# Side-chain replacements in a nanobody against a DUF1257 protein

The target is a DUF1257 domain-containing protein from Planctomycetota.

Target sequence: MSHLVNINIELKNTQTAIAACRRLGWKYEENQKIEYHDGSSATGLVIYIPEWQYPITITENGTVKGDNYNGSWGDPALLNKLRQAYGIEAARALMRRHTAPVVETQNQDGSVTLTVKY

Starting nanobody, numbered sequentially along the chain: QVQLVESGGGLVQAGGSLRLSCAASGIIFSKYSMAWYRQDPGKQRALVARISTKGKAAYDDSVKGRFTISRDNAKNTVHLQMNSLKPEDTAVYYCNAYESRENARYWGQGTQVTVSS

All structures and changes in binding described here are computed predictions, not measurements.

## Trial 1

In CDR2, tyrosine takes the place of Arg50, which hydrogen-bonds to the target's Gln53 and Glu51 backbone and rests against its Trp73. Glutamate takes the place of Ala58, which lies against target Ser72 and Trp73. How is predicted binding affected?

Very negatively, and no reliable complex emerges. Tyrosine may be unable to reproduce arginine's hydrogen bonds, or glutamate may fit poorly beside the tryptophan ring.

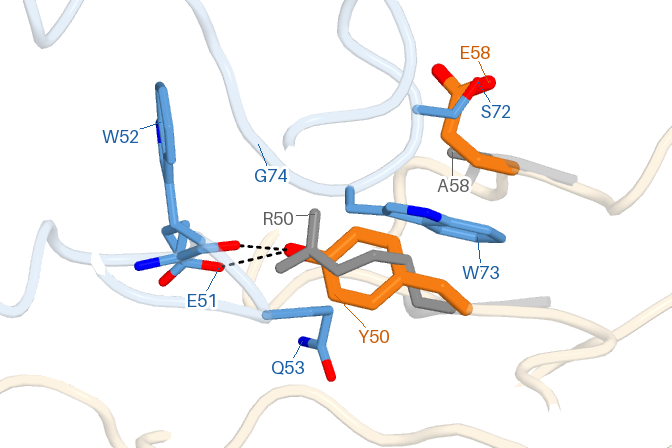
Tyrosine in place of Arg50 and glutamate in place of Ala58 near target Glu51, Gln53 and Trp73, with old side chains gray, new ones orange and target residues blue. The close-ups each come from a single predicted structure, whose polar contacts are dashed; a bond that most other predictions lack is treated as absent in the text.

## Trial 2

Imagine the starting design with two CDR3 replacements: methionine in place of Ser100, which hydrogen-bonds to the target's Glu51 backbone, and leucine in place of Ala104, which has no steady target contact. How would its predicted affinity compare?

It would be far lower, with no dependable binding position. Methionine lacks serine's hydroxyl, but leucine could also be disturbing the loop.

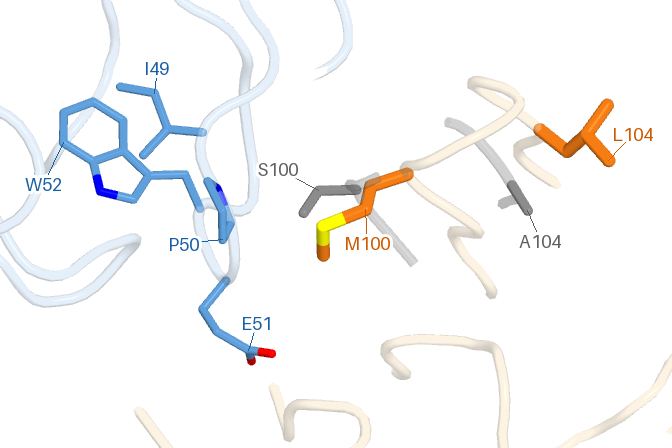
Methionine in place of Ser100 and leucine in place of Ala104, with target Ile49, Pro50, Glu51 and Trp52.

## Trial 3

Isoleucine goes in place of both Thr53, a CDR2 residue hydrogen-bonded to target Glu51, and Tyr98, a CDR3 residue resting on target Gln53. Is predicted binding gained or reduced?

Sharply reduced, and the nanobody's placement becomes uncertain. Isoleucine cannot donate threonine's hydrogen bond or offer tyrosine's flat face, so either loss could matter.

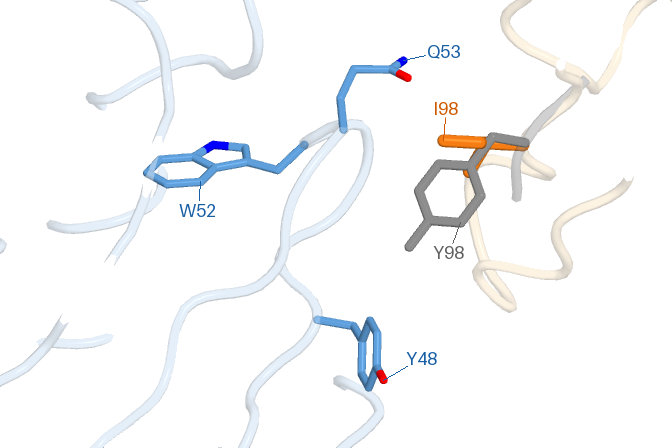
Isoleucine in place of Tyr98, with target Tyr48, Trp52 and Gln53.

## Trial 4

Glutamate goes in place of Ser30, a CDR1 residue with no lasting target contact, and methionine again in place of Ser100, the partner of the target's Glu51 backbone. Which label fits the prediction: beneficial, detrimental or neutral?

Strongly detrimental, with no trustworthy complex. A second setback alongside a different non-contacting replacement casts suspicion on methionine, without isolating it.

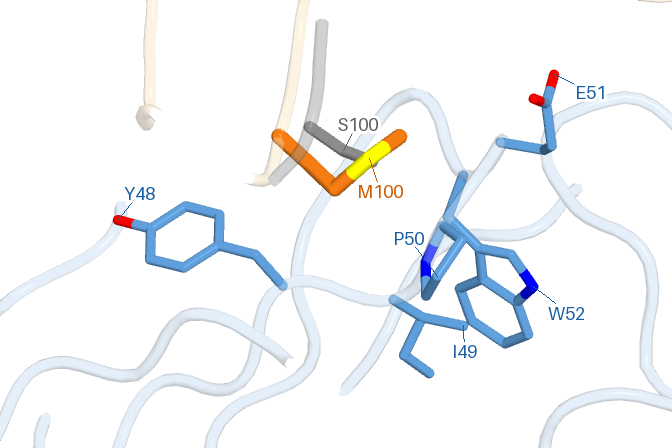
Methionine in place of Ser100, with target Pro50, Glu51 and Trp52.

## Trial 5

Threonine goes in place of Ser52, a CDR2 residue that grazes target Glu51, and valine in place of Tyr98, which leans on target Gln53. Does this help predicted binding, hurt it or do neither?

It helps, and both replacements enter the running best. The new residues only brush those same partners, so the gain may be indirect. The binder's Ser33 now hydrogen-bonds to target Glu51, and its Ser100 to the target's Trp52 backbone. Binder Arg50 trades its bond to target Gln53 for one to the Trp73 backbone.

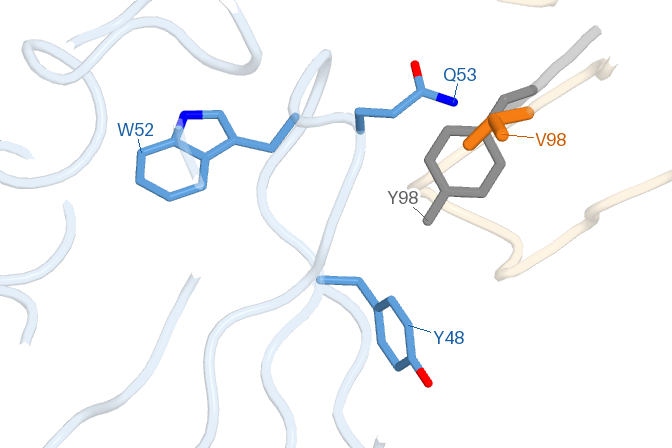
Valine in place of Tyr98, with target Tyr48, Trp52 and Gln53.

## Trial 6

Aspartate goes in place of Arg50, which now bonds to the target backbone at Glu51 and Trp73. Isoleucine goes in place of Val98, which skims target Gln53. What happens to predicted binding?

It falls steeply, and the model finds no convincing arrangement. Aspartate is short, cannot donate those hydrogen bonds and brings negative charge near target Glu51, making it the likelier culprit.

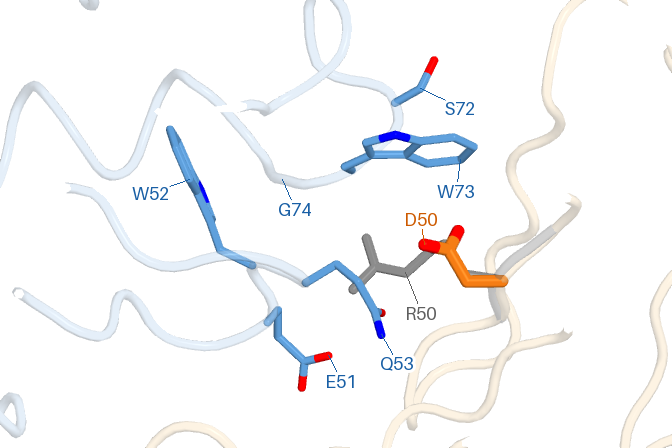
Aspartate in place of Arg50, laid onto the earlier design's pose, with target Glu51, Gln53 and Trp73.

## Trial 7

Picture the running best with glycine in place of Ser100, which bonds to the target's Trp52 backbone, and arginine in place of Asn103. This CDR3 asparagine lies against target Lys27 and Tyr48 and hydrogen-bonds to Glu29. How would predicted affinity compare?

It would be much lower, and the complex is poorly defined. Glycine removes a hydroxyl and may loosen the loop, while arginine could crowd the site or be repelled by target Lys27.

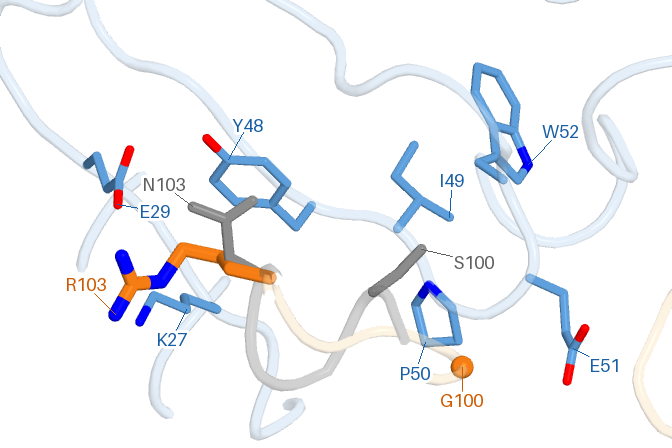
Arginine in place of Asn103 and glycine in place of Ser100, laid onto the earlier design's pose, with target Lys27, Glu29, Tyr48 and Trp52.

## Trial 8

Isoleucine goes in place of Val98, in slight contact with target Gln53, and phenylalanine in place of Ser100, bonded to the target's Trp52 backbone. Does predicted binding rise or fall?

It falls. Ile98 still only grazes Gln53, while Phe100 settles against target Pro50, Glu51 and Trp52. Binder Ser33 loses its bond to target Glu51, Arg50 its bond to the target's Trp73 backbone, and Ala46 its contact with target Met1. The new packing apparently does not repay these losses.

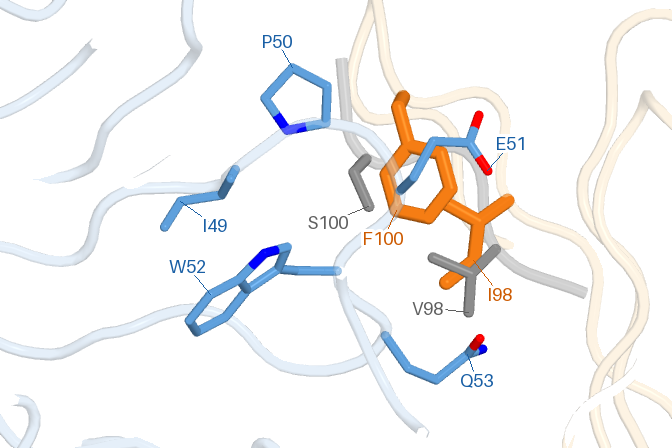
Phenylalanine in place of Ser100 and isoleucine in place of Val98, with target Pro50, Glu51, Trp52 and Gln53.

## Trial 9

Histidine goes in place of Thr52, which brushes target Glu51, and tryptophan in place of Glu102, a CDR3 residue that brushes target Lys27. Is the predicted effect beneficial, detrimental or neutral?

Heavily detrimental, leaving no credible binding position. Such light contacts explain little, though either ring may be too bulky.

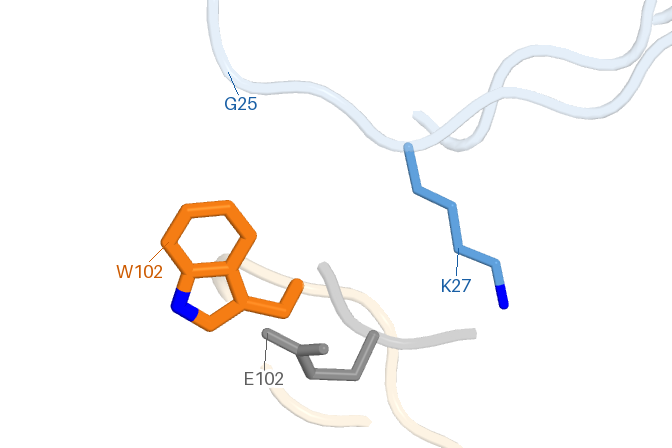
Tryptophan in place of Glu102, with target Gly25 and Lys27.

## Trial 10

Tyrosine goes in place of Thr53, which touches and hydrogen-bonds to target Glu51, and tryptophan in place of Ala58, next to target Ser72 and Trp73. How does the pair rate for predicted binding: helps, hurts or neutral?

It hurts badly, and the nanobody cannot be placed with confidence. Both small residues already reach the target, so large rings probably lack room.

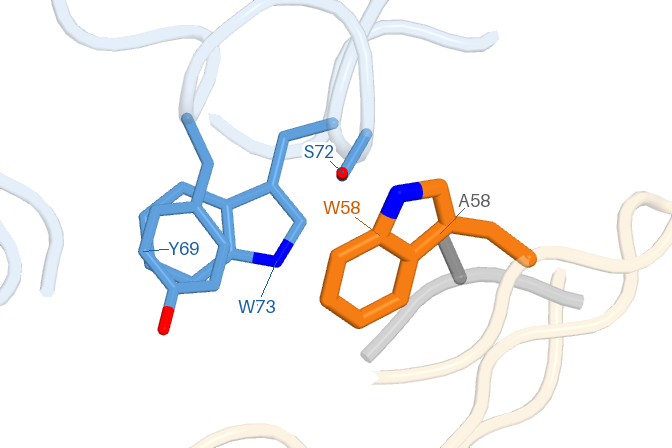
Tryptophan in place of Ala58, with target Tyr69, Ser72 and Trp73.

## Trial 11

In CDR3, threonine goes in place of Val98, which skims target Gln53, and lysine in place of Arg101, which rests on target Pro50. How is predicted binding affected?

Positively, and both replacements are carried forward. Thr98 hydrogen-bonds to Gln53, while Lys101 lightly touches target Gly25, Lys27 and Tyr48. Binder Arg50 regains its bond to target Gln53, Ser100 meets target Pro50, and the Glu102 backbone bonds to target Lys27, although Asn103 loses contacts with target Lys27 and Glu29. Adding a hydroxyl to a valine-like shape plausibly suits the glutamine, but lysine may share the credit.

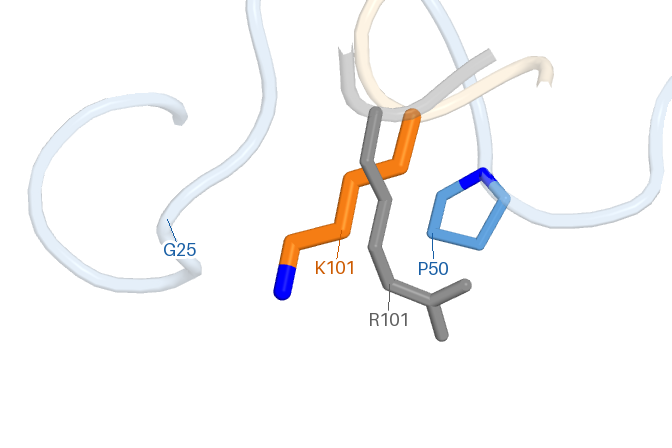
Lysine in place of Arg101, with target Gly25 and Pro50.

## Trial 12

Imagine tyrosine in place of Thr98, now bonded to target Gln53, and tryptophan in place of Ser100, which touches target Pro50 and bonds to the Trp52 backbone. How would predicted affinity compare with the running best?

It would be higher, so this becomes the running best. Tyr98 lies against Gln53 again, and Trp100 spreads over target Ile49, Pro50 and Glu51. Binder Ser33 bonds to target Gln53, and Asp60 and Asp61 press against target Tyr69. Binder Arg50 lets go of target Gln53, and Glu102 loses its bond to target Lys27.

Broad aromatic packing seems to outweigh the lost hydrogen bonds. Since Phe100 with Ile98 fared worse, the particular ring or its neighbors probably matter.

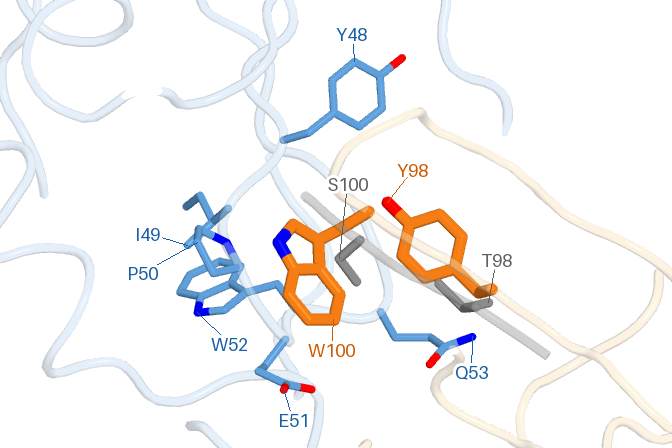
Tryptophan in place of Ser100 and tyrosine in place of Thr98, with target Ile49, Pro50, Glu51 and Gln53.

## Trial 13

Lysine goes in place of Trp100, which covers target Ile49, Pro50 and Glu51. Phenylalanine goes in place of Asn103, which touches target Lys27 and hydrogen-bonds to Tyr48. Is predicted binding gained or reduced?

Greatly reduced, with no reliable complex. Lysine offers no broad face for that patch, and phenylalanine cannot keep the hydrogen bond; either could be responsible.

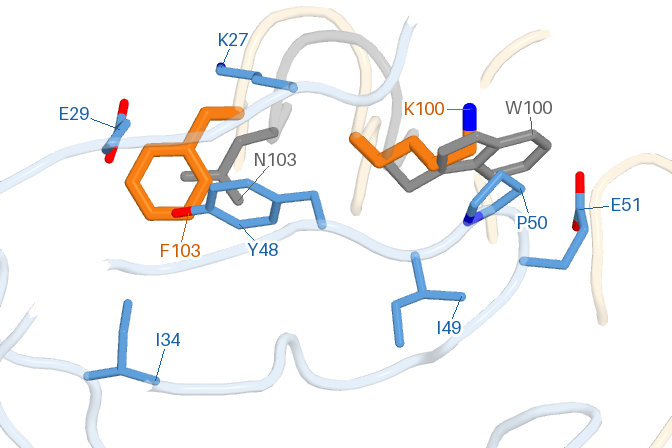
Lysine in place of Trp100 and phenylalanine in place of Asn103, with target Lys27, Tyr48, Ile49, Pro50 and Glu51.

## Trial 14

Arginine goes in place of Thr52, which grazes target Glu51, and tyrosine in place of Lys101, which grazes target Lys27. Would the prediction label this beneficial, detrimental or neutral?

Strongly detrimental. Arg52 forms a salt bridge with Glu51, while Tyr101 only brushes target Gly25 and Lys27. In the binder's framework, Arg38 and Asp60 lose contacts with target Met1, and Ala46 with target His37. The salt bridge may come at the price of shifting the whole nanobody.

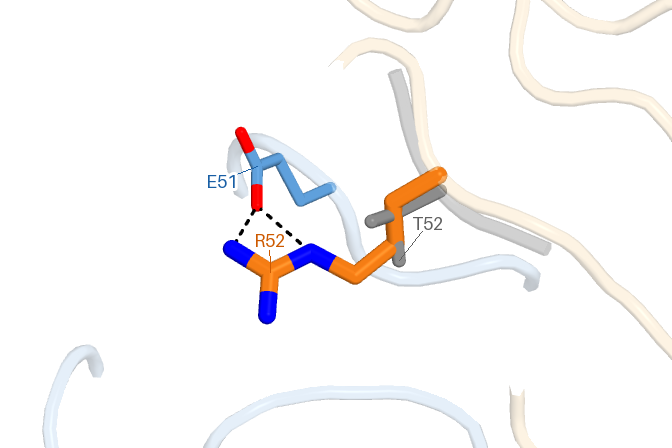
Arginine in place of Thr52, with target Glu51.

## Trial 15

Asparagine goes in place of Arg50, still bonded to the target backbone at Glu51 and Trp73, and aspartate in place of Lys101, lightly touching target Lys27. Does this help or hurt predicted binding?

It hurts severely. Asn50 rests against target Gln53 and Trp73 without the backbone bonds, and Asp101 merely skims target Gly25 and Lys27. Binder Tyr37 loses contacts with target Gln53 and Tyr54, and Ala46 with target His37. Asparagine is probably too short to stand in for arginine, though the charge reversal at 101 may contribute.

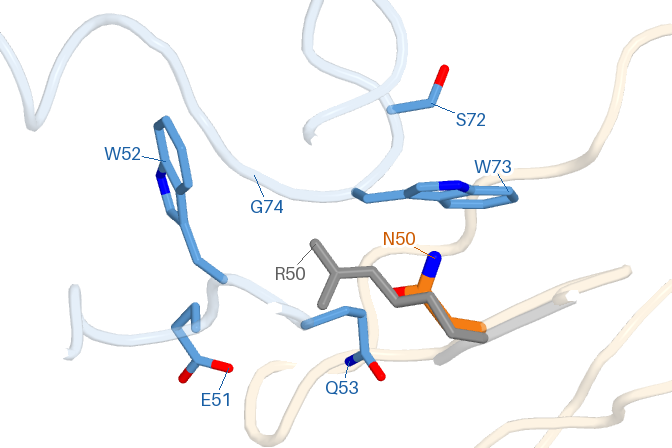
Asparagine in place of Arg50, with target Glu51, Gln53 and Trp73.

## Trial 16

In CDR3, proline goes in place of Asn96, which hydrogen-bonds to target Gln53, and alanine in place of Tyr98, which lies against that same glutamine. What is the predicted effect on binding?

A large drop, and no convincing complex. Both replacements remove groups that meet Gln53, and proline may also distort the base of the loop.

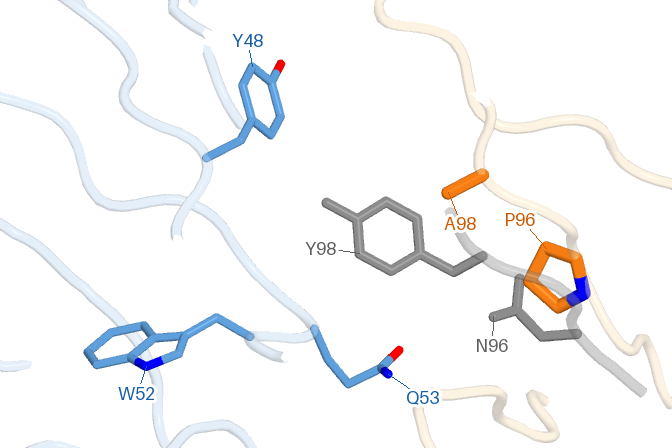
Alanine in place of Tyr98 and proline in place of Asn96, with target Tyr48, Trp52 and Gln53.

## What this target wants

The best design comes from trial 12. It has threonine in place of Ser52, tryptophan in place of Ser100 and lysine in place of Arg101, with Tyr98 restored. Its interface is confidently modelled, and its predicted binding is far better than the starting design's.

Final sequence: QVQLVESGGGLVQAGGSLRLSCAASGIIFSKYSMAWYRQDPGKQRALVARITTKGKAAYDDSVKGRFTISRDNAKNTVHLQMNSLKPEDTAVYYCNAYEWKENARYWGQGTQVTVSS

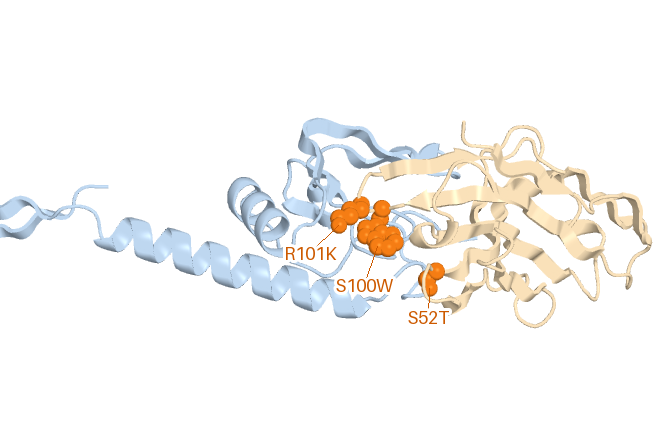
The whole final complex, with the target pale blue, the binder pale orange and side chains that differ from the start as orange spheres.

The predictions favor surrounding target Gln53 with hydrogen-bonding partners, here the binder's Ser33, Tyr37, Asn96 and Arg105. Binder position 98 adds packing through tyrosine, although valine and threonine also appear in improved designs.

In CDR2, they favor a long hydrogen-bond donor, Arg50, reaching the target backbone at Glu51 and Trp73. Its neighbors stay small: threonine at 52 and 53 beside target Glu51, and alanine at 58 beside target Ser72 and Trp73. In CDR3, they favor tryptophan's broad ring at 100 over target Ile49, Pro50 and Glu51, and the compact, polar Asn103 by target Lys27 and Tyr48.

The binder's framework contributes too, with Leu47 against target Gln53, Tyr54 and Trp73, Asp60 and Asp61 at target Tyr69, and Arg38, Gln44 and Ala46 along target Met1 and His37.

Because replacements come in pairs, individual blame remains an inference. Still, the predictions argue against replacing the binder's Arg50, putting bulky residues at 52, 53, 58 or 103, and using isoleucine at 98 or methionine at 100. They also disfavor adding a contact, even a salt bridge, at the expense of the framework's hold on the target.